Q: What is the target, and where does the binder sit on it?

A: The target is a nitrite transporter, possibly just one domain of it. The site spans a helix and nearby strands and loops, mixing hydrophobic and charged side chains.

Q: The target sequence is: MFNQDKYLSVRWLKGGRAYPELDCFGIVNEVRRDLGLHEWPDFAGVTKDSGGLNREARKLMLSLQRCEPCEGAGVACYSGSTVTHVGVVVVLNGRLHVAECNPKSNVSFTPVAQFVRRFVKVEFWK

The starting design, a 66-residue minibinder, is: QNLSETDREFLGNTFIALKYEYGGPASSWSRSMIRAEVEWMYEDNPDADIEITEEEAVDILYAATR

Predicted structure:
């Protein structure tokens, strides 16, 4: 069972990869670890500021497959052709949510339908 | 209909939003349910370069889900 209460303690940290200090990439692997899934590369030193998010997300996608939303799937959010945000899919109360970590709000869990409205293009990968 | 790449992605994302908001089958989605979702999608993406109109998006999605 996924423990969402663990993530109440998370603080967003640019480049954060170790609980409880995580960024958008950091939360993806932390959640996957909690789900018993293998970790993806942590992309140490990669941040949103220099386009590194898009480059490393696209490199990771070369080893993954597009899928429909499902538990543990990575979420890629686009502005034009550029990945600008990432998250990971969890199940809460029988419904699919996206877990994401942002600077001010830290961790939030948003139902998939509500989440995808925020972007023109969202992809799921596993 | 000649849809831009951005239009196709937007329509696909709207379909995902409908699916996970209302469930299926897609043939059960009324025009008013589709319109509500389309309106939210346009409201939440005001700077997107979407070439089709709200009414065109509704028409395309309604036709595709019958």
């Amino acid at each position: 069972m996924f423990n969402q209460d663990k993530y109440l303690s998370v603080r967003w940290l640019k480049g954060g990869r170790a609980y409880p200090e995580l960024d958008c990439f950091g939360i993806v692997n932390e959640v996957r670890r909690d789900l018993g899934l293998h970790e993806w590369p942590d992309f140490a030193g990669v941040t949103k500021d220099s386009g590194g998010l898009n480059r490393e997300a696209r490199k990771l996608m070369l080893s993954l497959q597009r899928c429909e939303p499902c538990e543990g799937a990575g979420v890629a959010c686009y502005s034009g052709s550029t990945v600008t945000h990432v998250g990971v899919v969890v199940v809460l109360n029988g419904r699919l949510h996206v877990a994401e970590c942002n600077p001010k709000s830290n961790v939030s869990f948003t139902p998939v339908a509500q989440f995808v409205r925020r972007f023109v293009k969202v992809e799921f990968w596993k | 209909q000649n849809l831009s790449e951005t239009d196709r992605e937007f329509l696909g994302n709207t379909f995902i939003a409908l699916k996970y908001e209302y469930g299926g089958p897609a043939s059960s989605w009324s025009r008013s349910m589709i319109r509500a979702e389309v309106e939210w999608m346009y409201e939440d993406n005001p700077d997107a370069d979407i070439e089709i109109t709200e009414e065109e998006a509704v028409d395309i999605l309604y036709a595709a889900t019958r």

How are its variants judged?

A: Each step makes substitutions in the incumbent, the best design so far, and is compared with it. Every structure and every gain or loss in binding is a computational prediction, unconfirmed by measurement.

Q: The first step changes Glu9 to Arg and Asn13 to Ile, in the binder's first helix. What happens?

A: Glu9 forms a salt bridge with target Lys121, while Asn13 hydrogen-bonds to the target backbone at Val116, Phe119 and Val122. The variant is predicted to bind far more weakly and has no reliable pose. Charge repulsion and lost hydrogen bonds are both plausible causes, but cannot be separated.

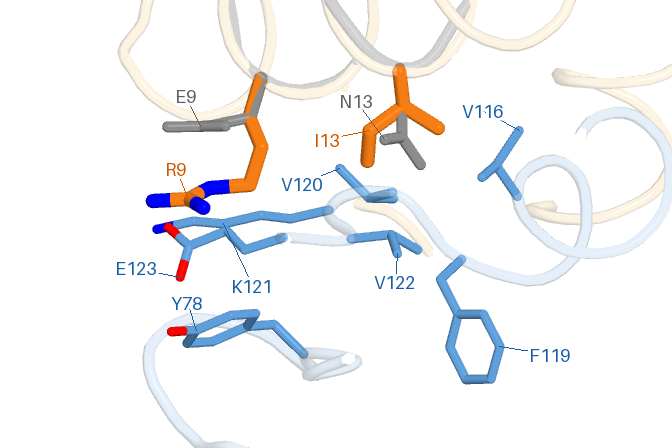
Glu9 to Arg and Asn13 to Ile are overlaid on the earlier pose near target Val116, Phe119, Lys121 and Val122, with old side chains gray, new ones orange and target residues blue. Each close-up shows one of several predicted models, with close polar atoms joined by dashes; only those that persist from model to model count as bonds in the text.

Q: What about Ile16 to Val, in the same helix?

A: Ile16 rests against target Val116. Predicted binding is about the same, so the incumbent stays. Valine keeps that contact, suggesting that isoleucine's extra carbon adds little.

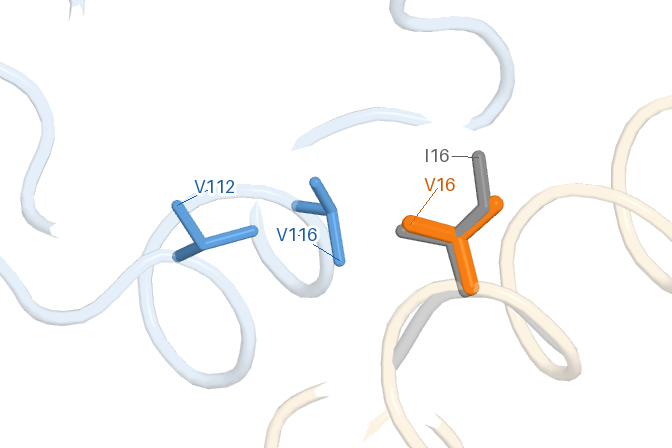
Ile16 to Val is shown with target Val112 and Val116.

Q: And Glu21 to Asp with Ile50 to Met?

A: Glu21, in the first helix, forms a salt bridge with target Arg117, and the loop residue Ile50 grazes target Val120. The pair badly underperforms in silico. No dependable pose emerges to show which substitution is responsible.

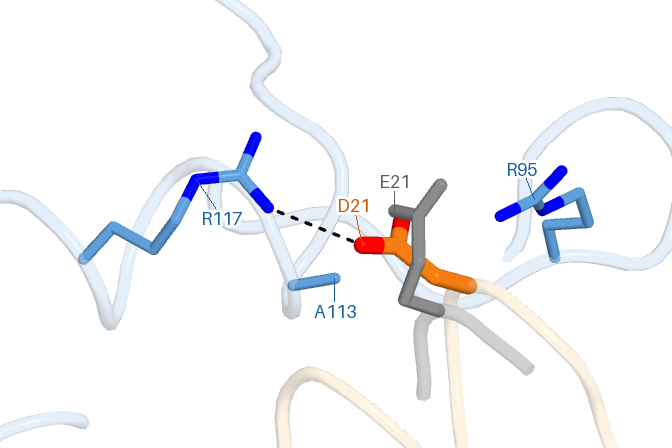
Glu21 to Asp is shown with target Arg95, Ala113 and Arg117.

Q: How does Ala17 to Glu fare?

A: Ala17, in the first helix, lightly touches target Ala113, Val116 and Arg117. The substitution is predicted to be very harmful. The binder cannot be placed with confidence, perhaps because a long, charged side chain has no room there.

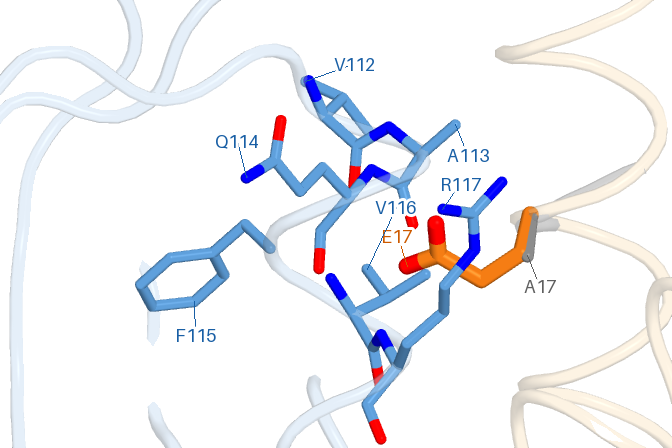
Ala17 to Glu is overlaid on the earlier pose near target Ala113, Val116 and Arg117.

Q: What does Glu9 to Asp do?

A: Glu9 lies against target Lys121 and pairs with its charge. The variant is predicted to bind much more tightly and becomes the incumbent. Asp9 still touches Lys121 but loses the salt bridge, so the contacts do not explain the gain. A shorter side chain may simply fit better.

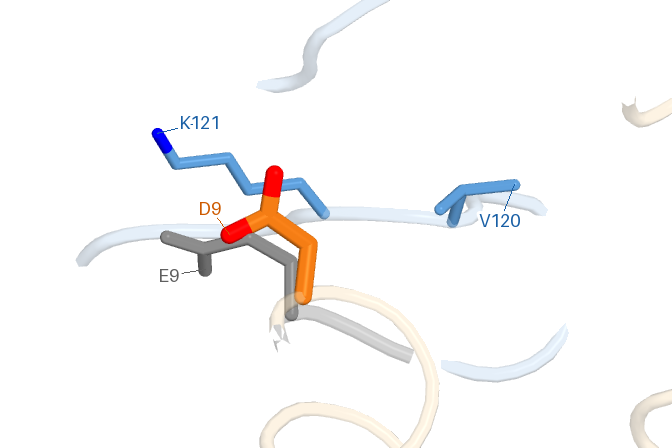
Glu9 to Asp is shown with target Val120 and Lys121.

Q: What about Glu21 to Thr with Ala48 to Trp?

A: Glu21 pairs with target Arg117, and Ala48, in the binder's loop, skims target Val120. This variant underperforms in silico by a wide margin. Thr21 hydrogen-bonds to Arg117 and Trp48 lies against target Arg118, Phe119 and Val120, while binder Asn45 loses its packing on Val120. The added contacts may not repay the lost salt bridge and loop packing.

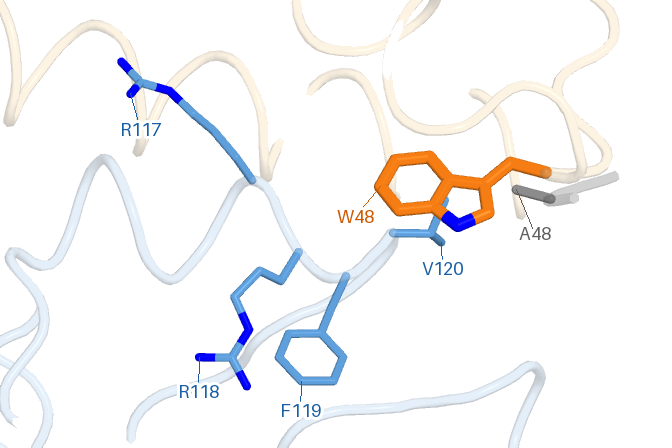
Ala48 to Trp is shown with target Arg118, Phe119 and Val120.

Q: And Phe10 to Tyr, in the first helix?

A: In the incumbent, Phe10 only brushes target Val120. The substitution is predicted to be harmful. Tyr10 packs against Val120, but binder Tyr20 loses contact with target Ala113, so the added hydroxyl may shift how the helix sits.

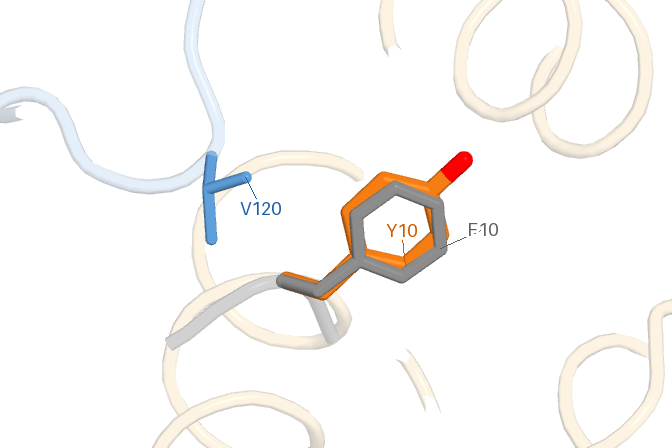
Phe10 to Tyr is shown with target Val120.

Q: What happens with Lys19 to Asn?

A: Lys19, in the first helix, makes a salt bridge with target Glu68. Binding is predicted to be much weaker, with no trustworthy pose. A short, neutral asparagine probably cannot replace that charge pairing.

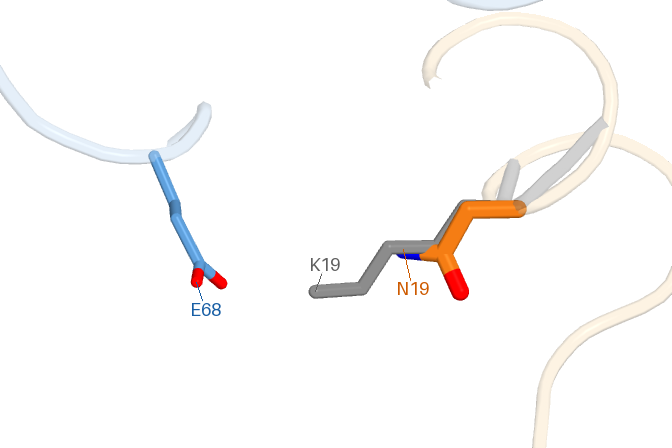
Lys19 to Asn is shown with target Glu68.

Q: How about Asn45 to Leu, in the binder's loop?

A: Asn45 hydrogen-bonds to the backbone of target Arg117 and sits against Phe119 and Val120. Leucine underperforms in silico. It keeps the packing, but its side chain cannot hydrogen-bond, which is the likely cost.

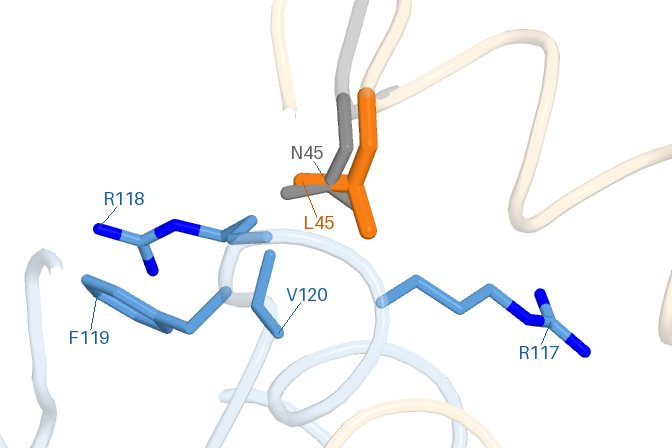
Asn45 to Leu is shown with target Arg117, Phe119 and Val120.

Q: And Asp9 to Phe?

A: Asp9 touches target Lys121. The substitution is predicted to be very harmful and leaves the pose uncertain. Together with aspartate's advantage over glutamate, this suggests that a compact acid suits the spot better than a bulky side chain.

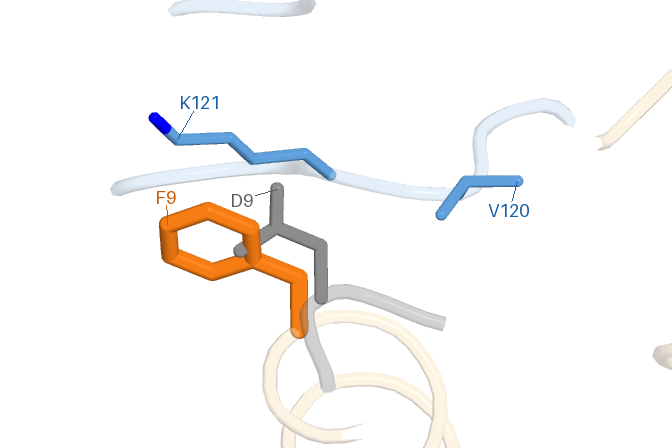
Asp9 to Phe is shown with target Val120 and Lys121.

Q: What does Asp44 to Gly do?

A: Asp44, at the end of the binder's second helix, scarcely reaches target Arg117. Glycine strongly outperforms it in silico and is carried forward. Gly44 only grazes target Arg117 and Arg118, so contacts do not explain this. Removing aspartate may let the adjoining loop settle more comfortably.

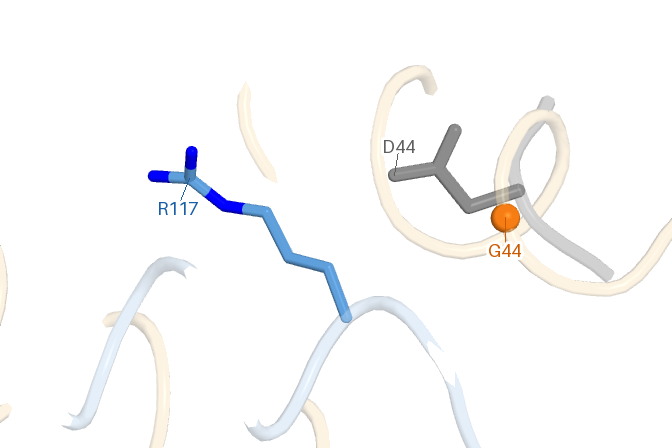
Asp44 to Gly is shown with target Arg117.

Q: What about Glu21 to Asp by itself?

A: Glu21 still has its salt bridge with target Arg117. The variant is predicted to bind more weakly. Asp21 keeps the bridge and adds contact with target Ala113, so the loss has no obvious cause, though glutamate's longer reach may give better geometry.

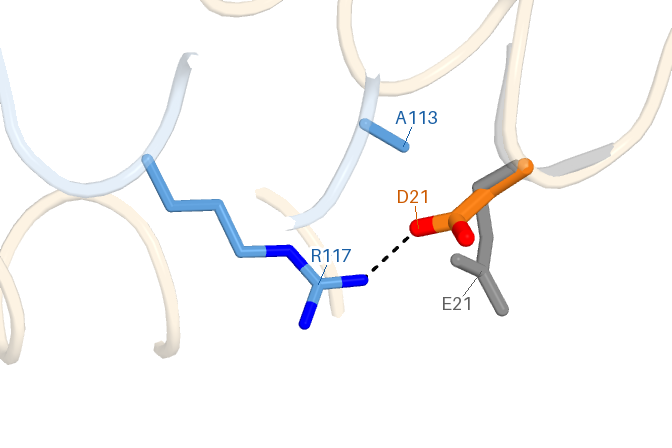
Glu21 to Asp is shown with target Ala113 and Arg117.

Q: And Trp40 to Glu with Gly44 to Gln, in the second helix?

A: Trp40 leans on target Arg117, while Gly44 hardly meets Arg117 or Arg118. The pair is predicted to be harmless but no improvement, so the incumbent stays. Both new residues pack against Arg117, and binder Phe10 gains packing on target Val120. Both positions may be tolerant, or opposing effects may cancel.

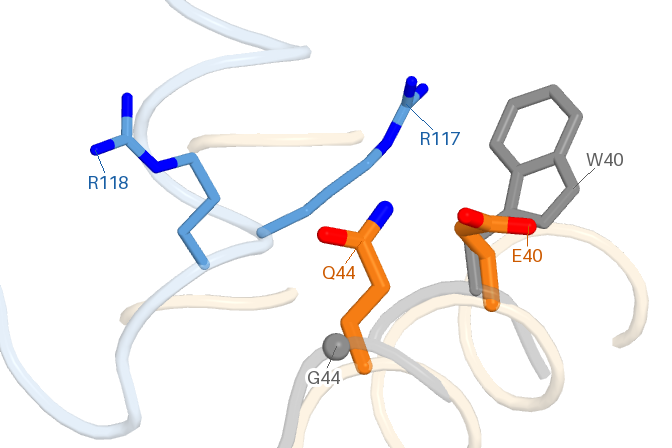
Trp40 to Glu and Gly44 to Gln are shown with target Arg117 and Arg118.

Q: How does Asn45 to Gly fare?

A: Asn45 now hydrogen-bonds to the target backbone at Arg117 and Val120, and packs against Phe119 and Val120. Predicted binding falls sharply, and no convincing pose remains. Glycine presumably gives up both bonding and packing, and may loosen the loop.

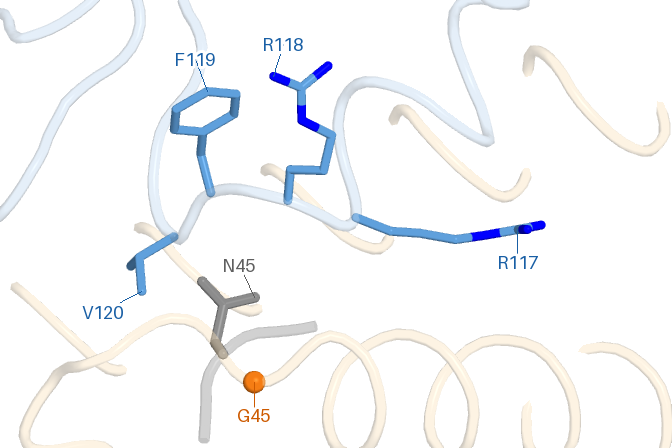
Asn45 to Gly is shown with target Arg117, Phe119 and Val120.

Q: What about Glu37 to Asp, in the second helix?

A: Glu37 forms a salt bridge with target Arg117. The variant roughly matches the incumbent in silico and is not kept. Asp37 preserves the bridge, so length seems to matter little here.

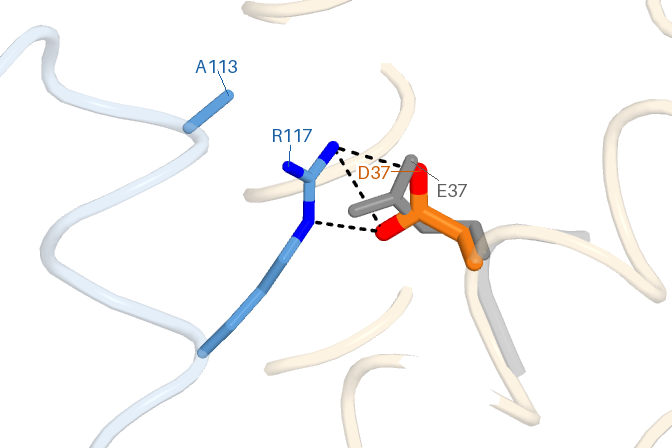
Glu37 to Asp is shown with target Ala113 and Arg117.

Q: And Asn45 to Ala?

A: Asn45 has the same backbone bonds and packing along target Arg117, Phe119 and Val120. Alanine is predicted to be harmful. It makes only glancing contact with Arg117 and Val120. Like leucine and glycine, it lacks the side-chain amide, which points to the value of those hydrogen bonds.

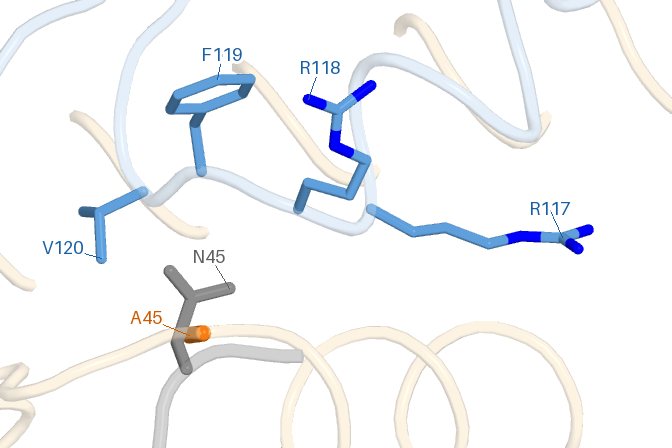
Asn45 to Ala is shown with target Arg117, Phe119 and Val120.

Q: What does Phe10 to Tyr do now that Gly44 is present?

A: Phe10 again just brushes target Val120. This time the variant is predicted to bind far more weakly. Tyr10 also makes only faint contact with Val120, so the contacts leave the loss unexplained.

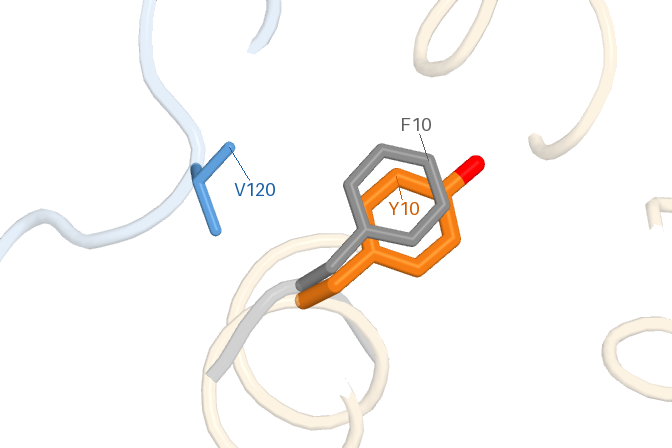
Phe10 to Tyr is shown beside target Val120.

Q: How about Tyr20 to Val, in the first helix?

A: Tyr20 covers a hydrophobic patch of target Pro69, Leu96, Val112 and Ala113. Valine underperforms in silico. It no longer reaches Leu96, and binder Glu21 loses its salt bridge with target Arg117. The large ring probably fills the patch and helps position its neighbor.

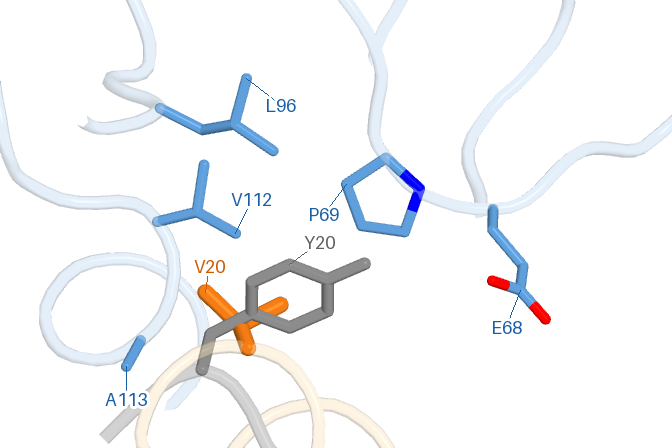
Tyr20 to Val is shown with target Pro69, Leu96, Val112 and Ala113.

Q: And Phe15 to Leu with Ala36 to Arg?

A: They sit in the first and second helices respectively, and neither consistently touches the target. The pair is predicted to be helpful and joins the incumbent. The new residues make no lasting target contact either. An effect on the binder's own fold is possible, but neither can be credited alone.

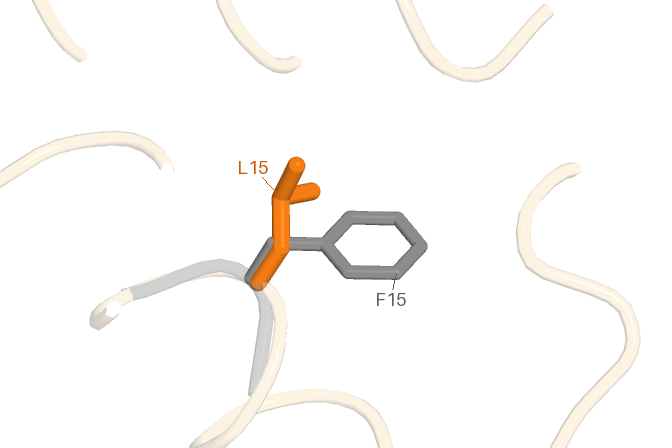
Phe15 to Leu is shown, with no target residue near enough to draw.

Q: Which design is best overall?

A: The one carrying Glu9 to Asp, Asp44 to Gly, Phe15 to Leu and Ala36 to Arg. It far outperforms the start in silico, and its interface is confidently predicted. Its sequence is: QNLSETDRDFLGNTLIALKYEYGGPASSWSRSMIRREVEWMYEGNPDADIEITEEEAVDILYAATR

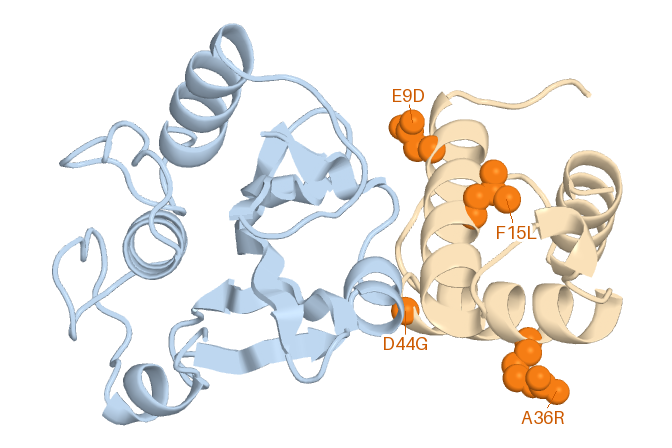
The whole final complex is shown with the target pale blue, the binder pale orange and side chains that differ from the start as orange spheres.

Q: What does this target want from a binder?

A: On the first helix, the predictions favor a short acid at position 9 beside target Lys121, Lys19 paired with target Glu68, and a large ring at position 20 over the hydrophobic patch. Position 16 accepts isoleucine or valine against target Val116.

They also favor acids around target Arg117, with glutamate at binder position 21 and either acid at 37, while binder Trp40 and Met41 pack against that arginine. The target's backbone is met by binder Asn13 and Asn45, with firmer evidence for Asn45 because Asn13 is never changed alone. Beside Asn45, glycine is preferred to aspartate at position 44.

The predictions argue against bulk at position 9, tyrosine at 10, glutamate in place of the small Ala17, shorter side chains at 19, 20 or 21, and losing the amide at 45. Extra contact alone does not guarantee tighter predicted binding.